Q: The target is a type III secretion protein from an unclassified Pseudomonas.

Target sequence: MDAQLNQQCATLRAMSSAEAAQWLLREYPAASPASAVALQLIPHRSWQRSEQRLLAEHYLTLSFASARPYQAFCSIMPTRVLADWVAQRLPQSPRDRSLLAYLLLPTLKQNTRTERDAEAMERLAQALRDKAESDPEHTADE

Starting minibinder: DDDDEKEKEFKELLNKLIQLIKVFIIENKDNMENIMKVAKEIKESEGSPELEEILEMQIERFFKAFKKYKKGIISYIEQIEELLKQ

A: All structures and binding effects here are computed with a model, not measured.

Q: Describe the predicted binding consequence of D30A/E56I/M57F.

A: None. On binder helix 1, A30 trades a hydrogen bond to target S66 for packing on target R68. On helix 2, I56 gives up a salt bridge to target R95, while F57 touches R95 but loses methionine's contacts with D96 and L99. A new salt bridge from binder E27 to R68 may compensate. The parent sequence stays.

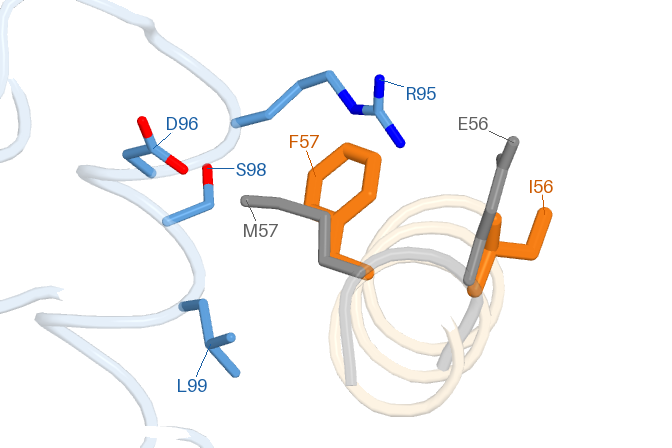
M57F and E56I beside target R95, D96 and L99, with old side chains gray, new ones orange and target residues blue. These views use one predicted model apiece and draw its polar contacts as dashes; the text follows the consensus of the predictions, so the two can differ.

Q: Would I26F/K37I/I54M likely compromise the binder's hold?

A: Yes, a weaker hold is predicted. On helix 1, F26 settles against target Q40 and R68, while I37 loses lysine's faint contact with Y102. On helix 2, M54 reaches beyond target Y102 to S98 and L99. The added packing does not explain the decline.

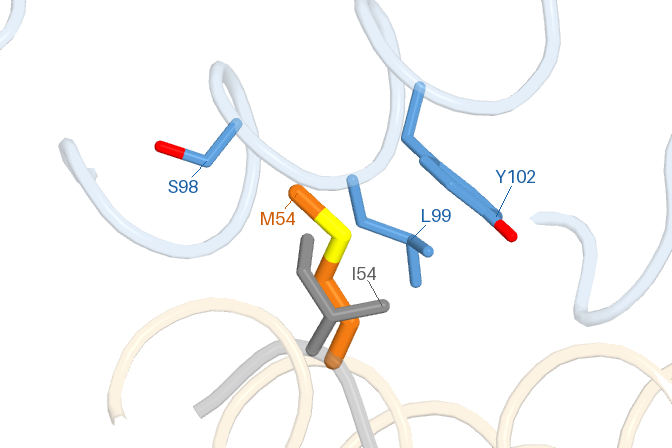
I54M beside target S98, L99 and Y102.

Q: I need a binder at least as good as the parent sequence. Does N15T/Q19N/Q58W clear that bar?

A: No, it is predicted to fall short. On helix 1, T15 remains peripheral, and the shorter N19 keeps a hydrogen bond to target Q8 but loses the one to Y28. On helix 2, W58 leaves target L99 for A65, Y102 and L103. Either lost contact could matter.

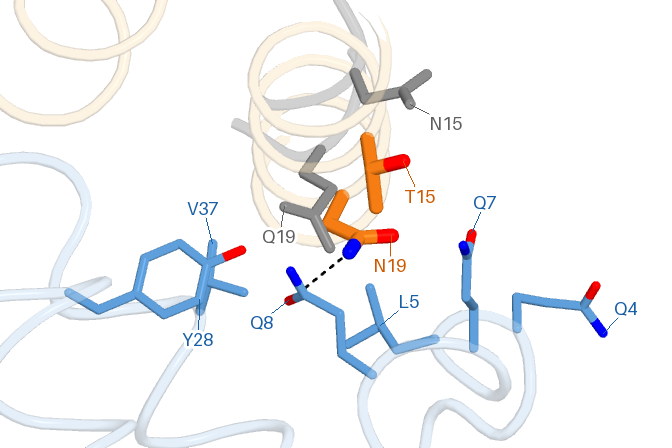
Q19N and N15T beside target Q4, L5, Q8, Y28 and V37.

Q: Give a verdict on V38F/R61M/K68L: tighter, looser or the same?

A: Looser, as modelled. On helix 2, M61 retains arginine's packing but cannot form its salt bridge to target D96 or its hydrogen bonds to the S63 and F64 backbone. L68 only grazes target P33. On helix 1, F38 still meets target Y102, but binder E41 loses its hydrogen bond there, perhaps through crowding.

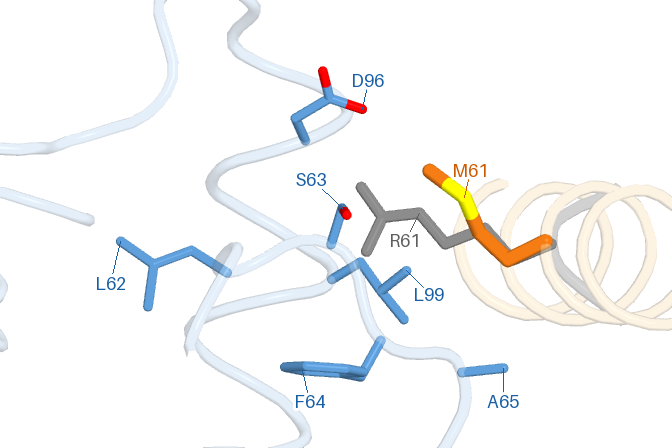
R61M beside target S63, F64, A65, D96 and L99.

Q: If N15Y/K22N/N31L were the only difference from the parent sequence, would binding remain the same?

A: No, it is predicted to fall sharply. Binder K22 had a salt bridge to target D2, while its helix 1 companions N15 and N31 lay lightly against target Q4 and A65/S66, respectively. The variant's placement is too uncertain to read new contacts.

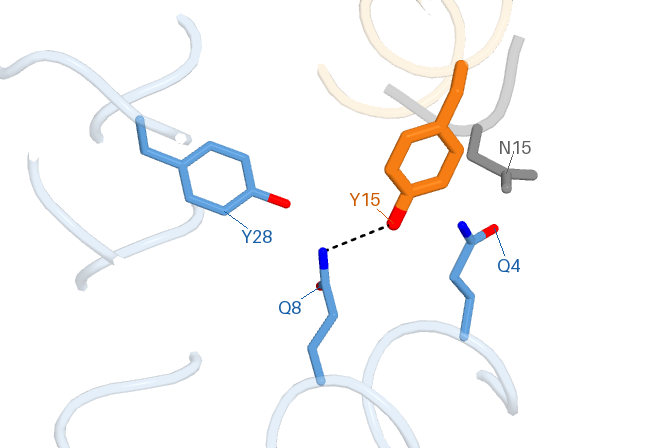
N15Y with target Q4, Q8 and Y28.

Q: What is the expected effect of N34T/Q58L/K71E?

A: Improvement. The predicted gain is large, and this becomes the parent sequence. On helix 2, L58 adds target A65 to glutamine's contact with L99, plausibly because a nonpolar side chain suits that nonpolar patch. On helix 1, T34 keeps packing on target S66, and nearby binder N31 now rests on A65. Position 71 makes no lasting contact before or after. No edit can be credited alone.

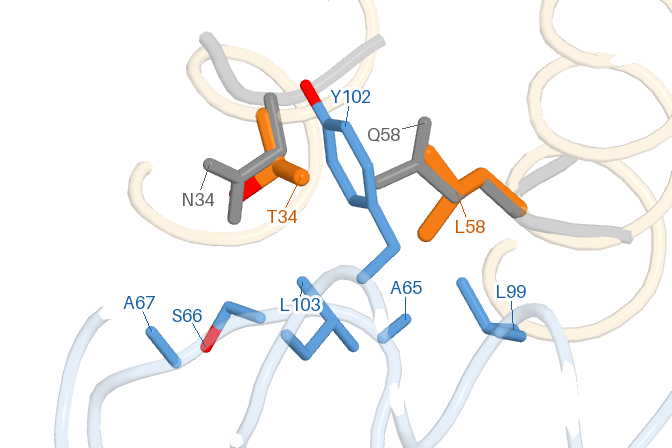
Q58L and N34T beside target A65, S66 and L99.

Q: Is K22L/N31H/T34H likely to weaken the hold?

A: Yes, severely, in the prediction. On helix 1, the uncharged L22 loses the salt bridge to target D2. H31 still meets target A65, and H34 extends from S66 to A67 and L103. The lost charge pair may matter, or two rings may fit poorly against this target loop.

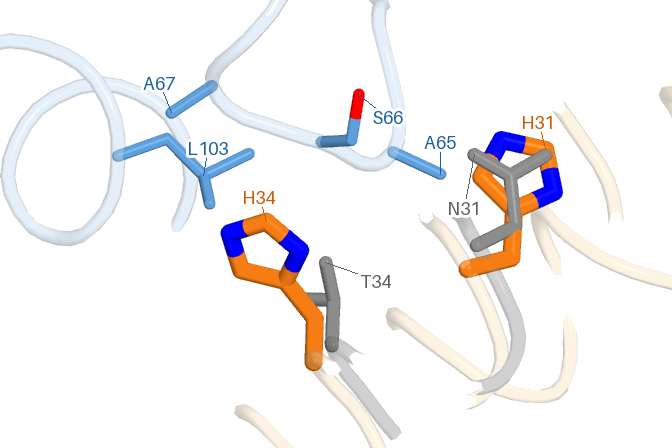
T34H and N31H beside target A65, S66, A67 and L103.

Q: Does K16G/V23F/M57I at least match the parent sequence?

A: No, it is expected to bind less well. G16 gives up a faint contact with target E27, and glycine tends to destabilize helices. On helix 2, I57 loses target D96. On helix 1, F23 adds target Q40 to A36 and V37, but binder Q19 loses Q8, Y28 and V37, suggesting that the ring displaces its neighbor.

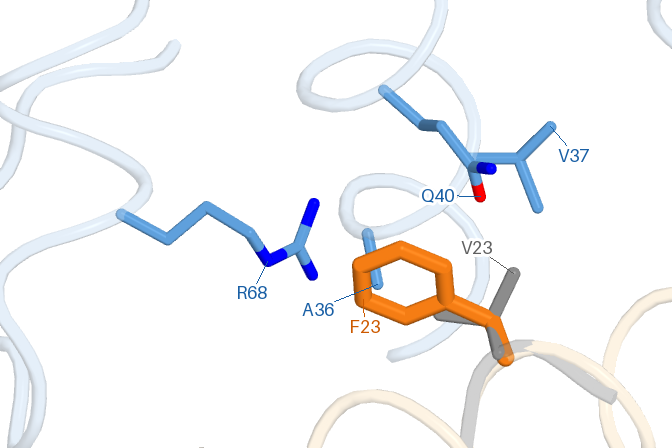
V23F beside target A36, V37 and Q40.

Q: Tighter, looser or the same for I54M/R61L/K68F?

A: About the same, by prediction, so the parent sequence stays. On helix 2, L61 abandons arginine's polar network and touches only target A65. M54 adds target S98 and L99, and F68 adds S32 to P33. Broader packing may offset the loss, so R61 appears replaceable.

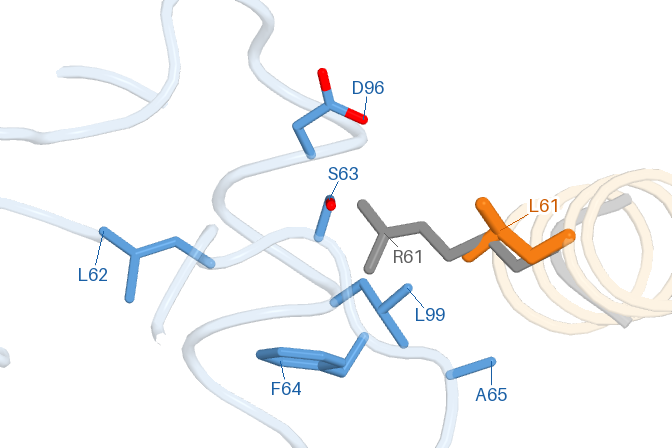
R61L beside target S63, F64, A65, D96 and L99.

Q: With only K16M/K22Q/Y76R changed, would binding stay the same?

A: Yes, roughly, in the model. Binder Q22 replaces the salt bridge to target D2 with a hydrogen bond and packing, so a long polar side chain may suffice. M16 and R76 lose only marginal contacts with target E27 and A34, respectively. The edits are not kept.

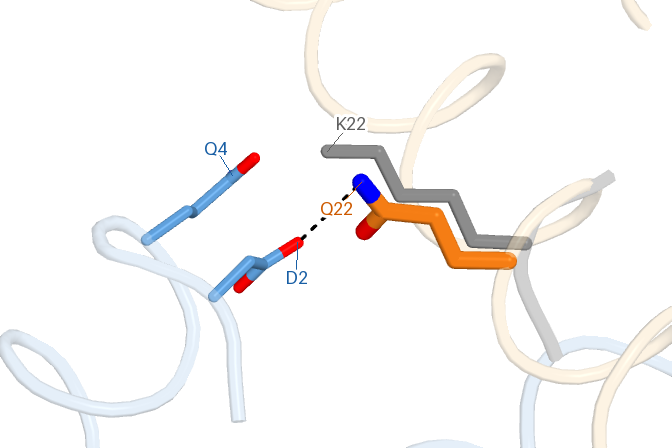
K22Q beside target D2 and Q4.

Q: Sum up the predicted effect of I26T/N31L/E60Y.

A: Decline. It is a steep one. On helix 2, Y60 loses glutamate's salt bridge to target R95. On helix 1, T26 loses a light touch on target Q40, L31 still meets A65, and binder Q19 loses its hydrogen bonds to Q8 and Y28. Every variant replacing N31 so far fares very poorly, though none isolates that change.

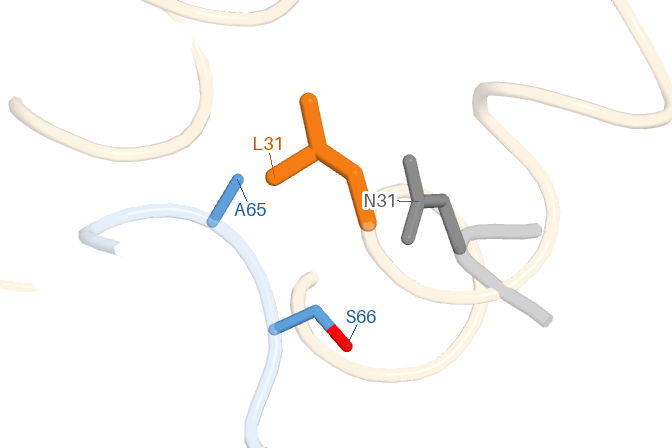
N31L beside target A65 and S66.

Q: Would E12Y/Q19I/V38A likely loosen the hold?

A: Unlikely; it is predicted to tighten, and this becomes the parent sequence. On helix 1, Y12 packs against and hydrogen-bonds to target E27, where glutamate had no steady contact and may have been repelled. I19 exchanges hydrogen bonds for packing on target Q4, L5, Q8 and V37, suggesting that nonpolar contact serves well here. A38 largely withdraws from target Y102, which binder E41 now packs against. The gain belongs to the set.

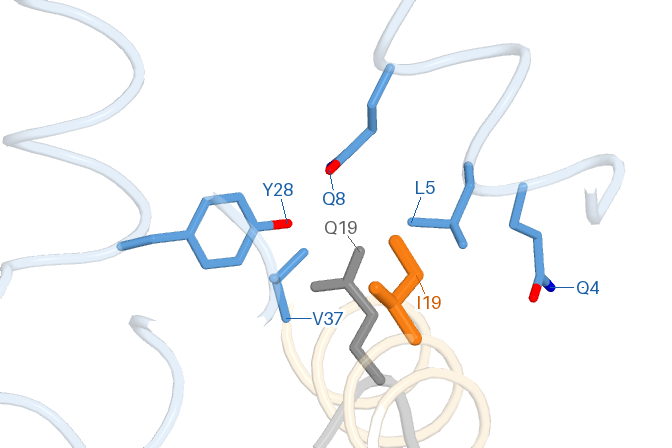
Q19I beside target Q4, L5, Q8, Y28 and V37.

Q: I want nothing weaker than the parent sequence. Does K16Q/A38I/R61N qualify?

A: Yes, it is predicted to match it, without replacing it. Binder K16 now has a salt bridge to target E27; Q16 instead hydrogen-bonds to E27 and Y28. I38 restores packing on target Y102. N61 loses target D96 and L99 but still bonds to the loop backbone at S63 and F64. These trades seem to balance.

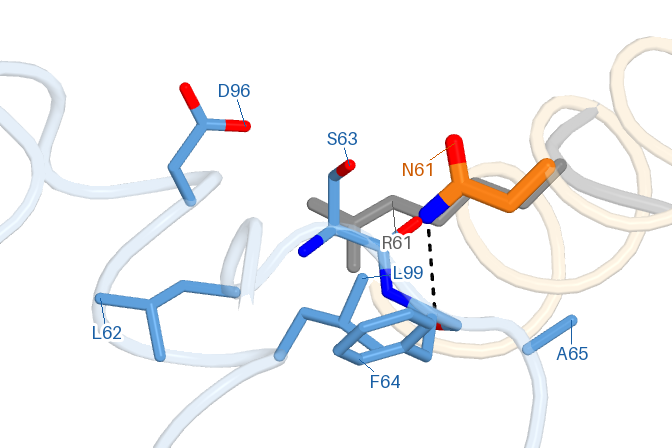
R61N beside target S63, F64, A65, D96 and L99.

Q: What is the verdict on K16I/E27I/E41R: tighter, looser or the same?

A: The same, approximately, as computed, so nothing carries forward. On helix 1, I16 keeps packing on target Y28 but loses its polar links to target E27. Binder position 27 stays peripheral near target A36, and R41 preserves the hydrogen bond to Y102. Neither original charge at 16 or 41 looks essential.

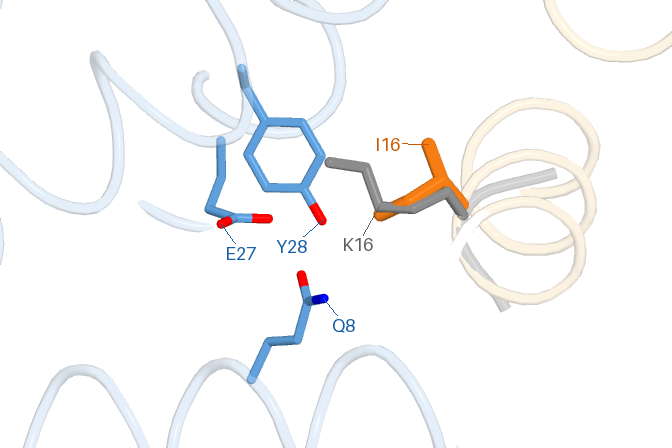
K16I beside target E27 and Y28.

Q: If N15Q/V23I/L58M were the only difference, would binding be unchanged?

A: No, it is expected to decrease. Binder Q15 gains a backbone hydrogen bond with target Q4, and I23 touches the same A36, V37 and Q40 as valine. M58 keeps target L99 and gains Y102 but loses A65 and L103, while binder N31 also leaves A65. Leucine's branched shape may fit that patch better.

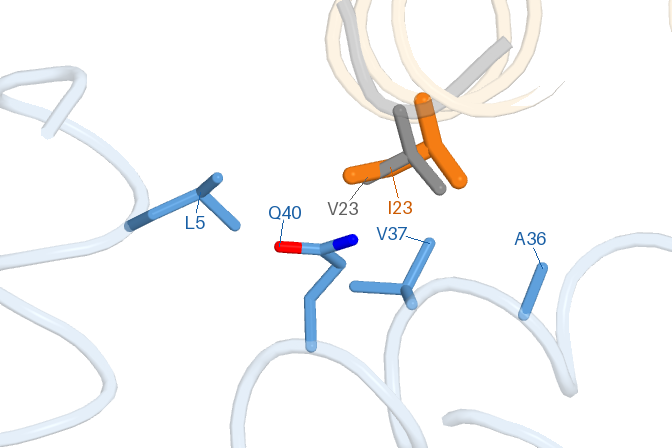
V23I beside target A36, V37 and Q40.

Q: What consequence is predicted for E41R/I54M/F62M?

A: None. Binder R41 keeps both packing and hydrogen bonding with target Y102. On helix 2, M54 again adds target S98 and L99, position 62 still only brushes A65, and E60 loses its salt bridge to R95. The extra reach brings no clear net gain, and the parent sequence stays.

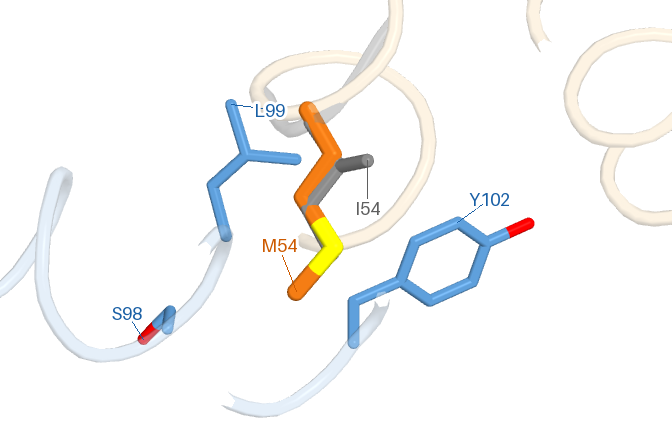
I54M beside target S98, L99 and Y102.

Q: Which design is best overall?

A: The one combining N34T/Q58L/K71E with E12Y/Q19I/V38A. It is predicted to bind far better than the start, with a confidently modelled interface.

Final sequence: DDDDEKEKEFKYLLNKLIILIKVFIIENKDNMETIMKAAKEIKESEGSPELEEILEMLIERFFKAFKKYKEGIISYIEQIEELLKQ

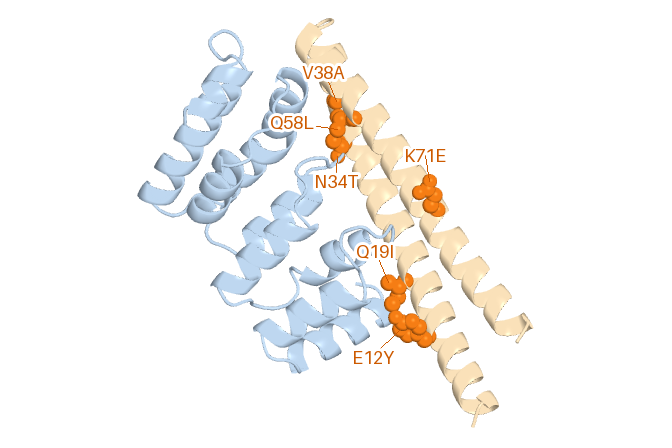
The final complex, with the target pale blue, the binder pale orange and side chains that differ from the start as orange spheres.

Q: What does this target want from a binder?

A: The predictions favor moderately sized nonpolar side chains at the core, though every step combines edits, so individual roles are inferred. Binder L58 covers target A65, L99 and L103, M57 also meets L99, and L51 and I54 lie against Y102. Binder I19 and V23 share target V37, while N31 and T34 rest on the target's A65–S66 loop.

Around that core, they favor polar partners: binder Y12 for target E27, lysine or glutamine at 22 for D2, a hydrogen-bonding residue at 41 for Y102, and acidic E53 and E60 for R95. Binder K16 and R61 form salt bridges but tolerate some replacements.

The predictions discourage enlarging binder V23 or T34, replacing N15, I26 or N31, putting tryptophan or methionine at 58, and losing the link to target D2. Touching more of the target is not enough to improve predicted binding.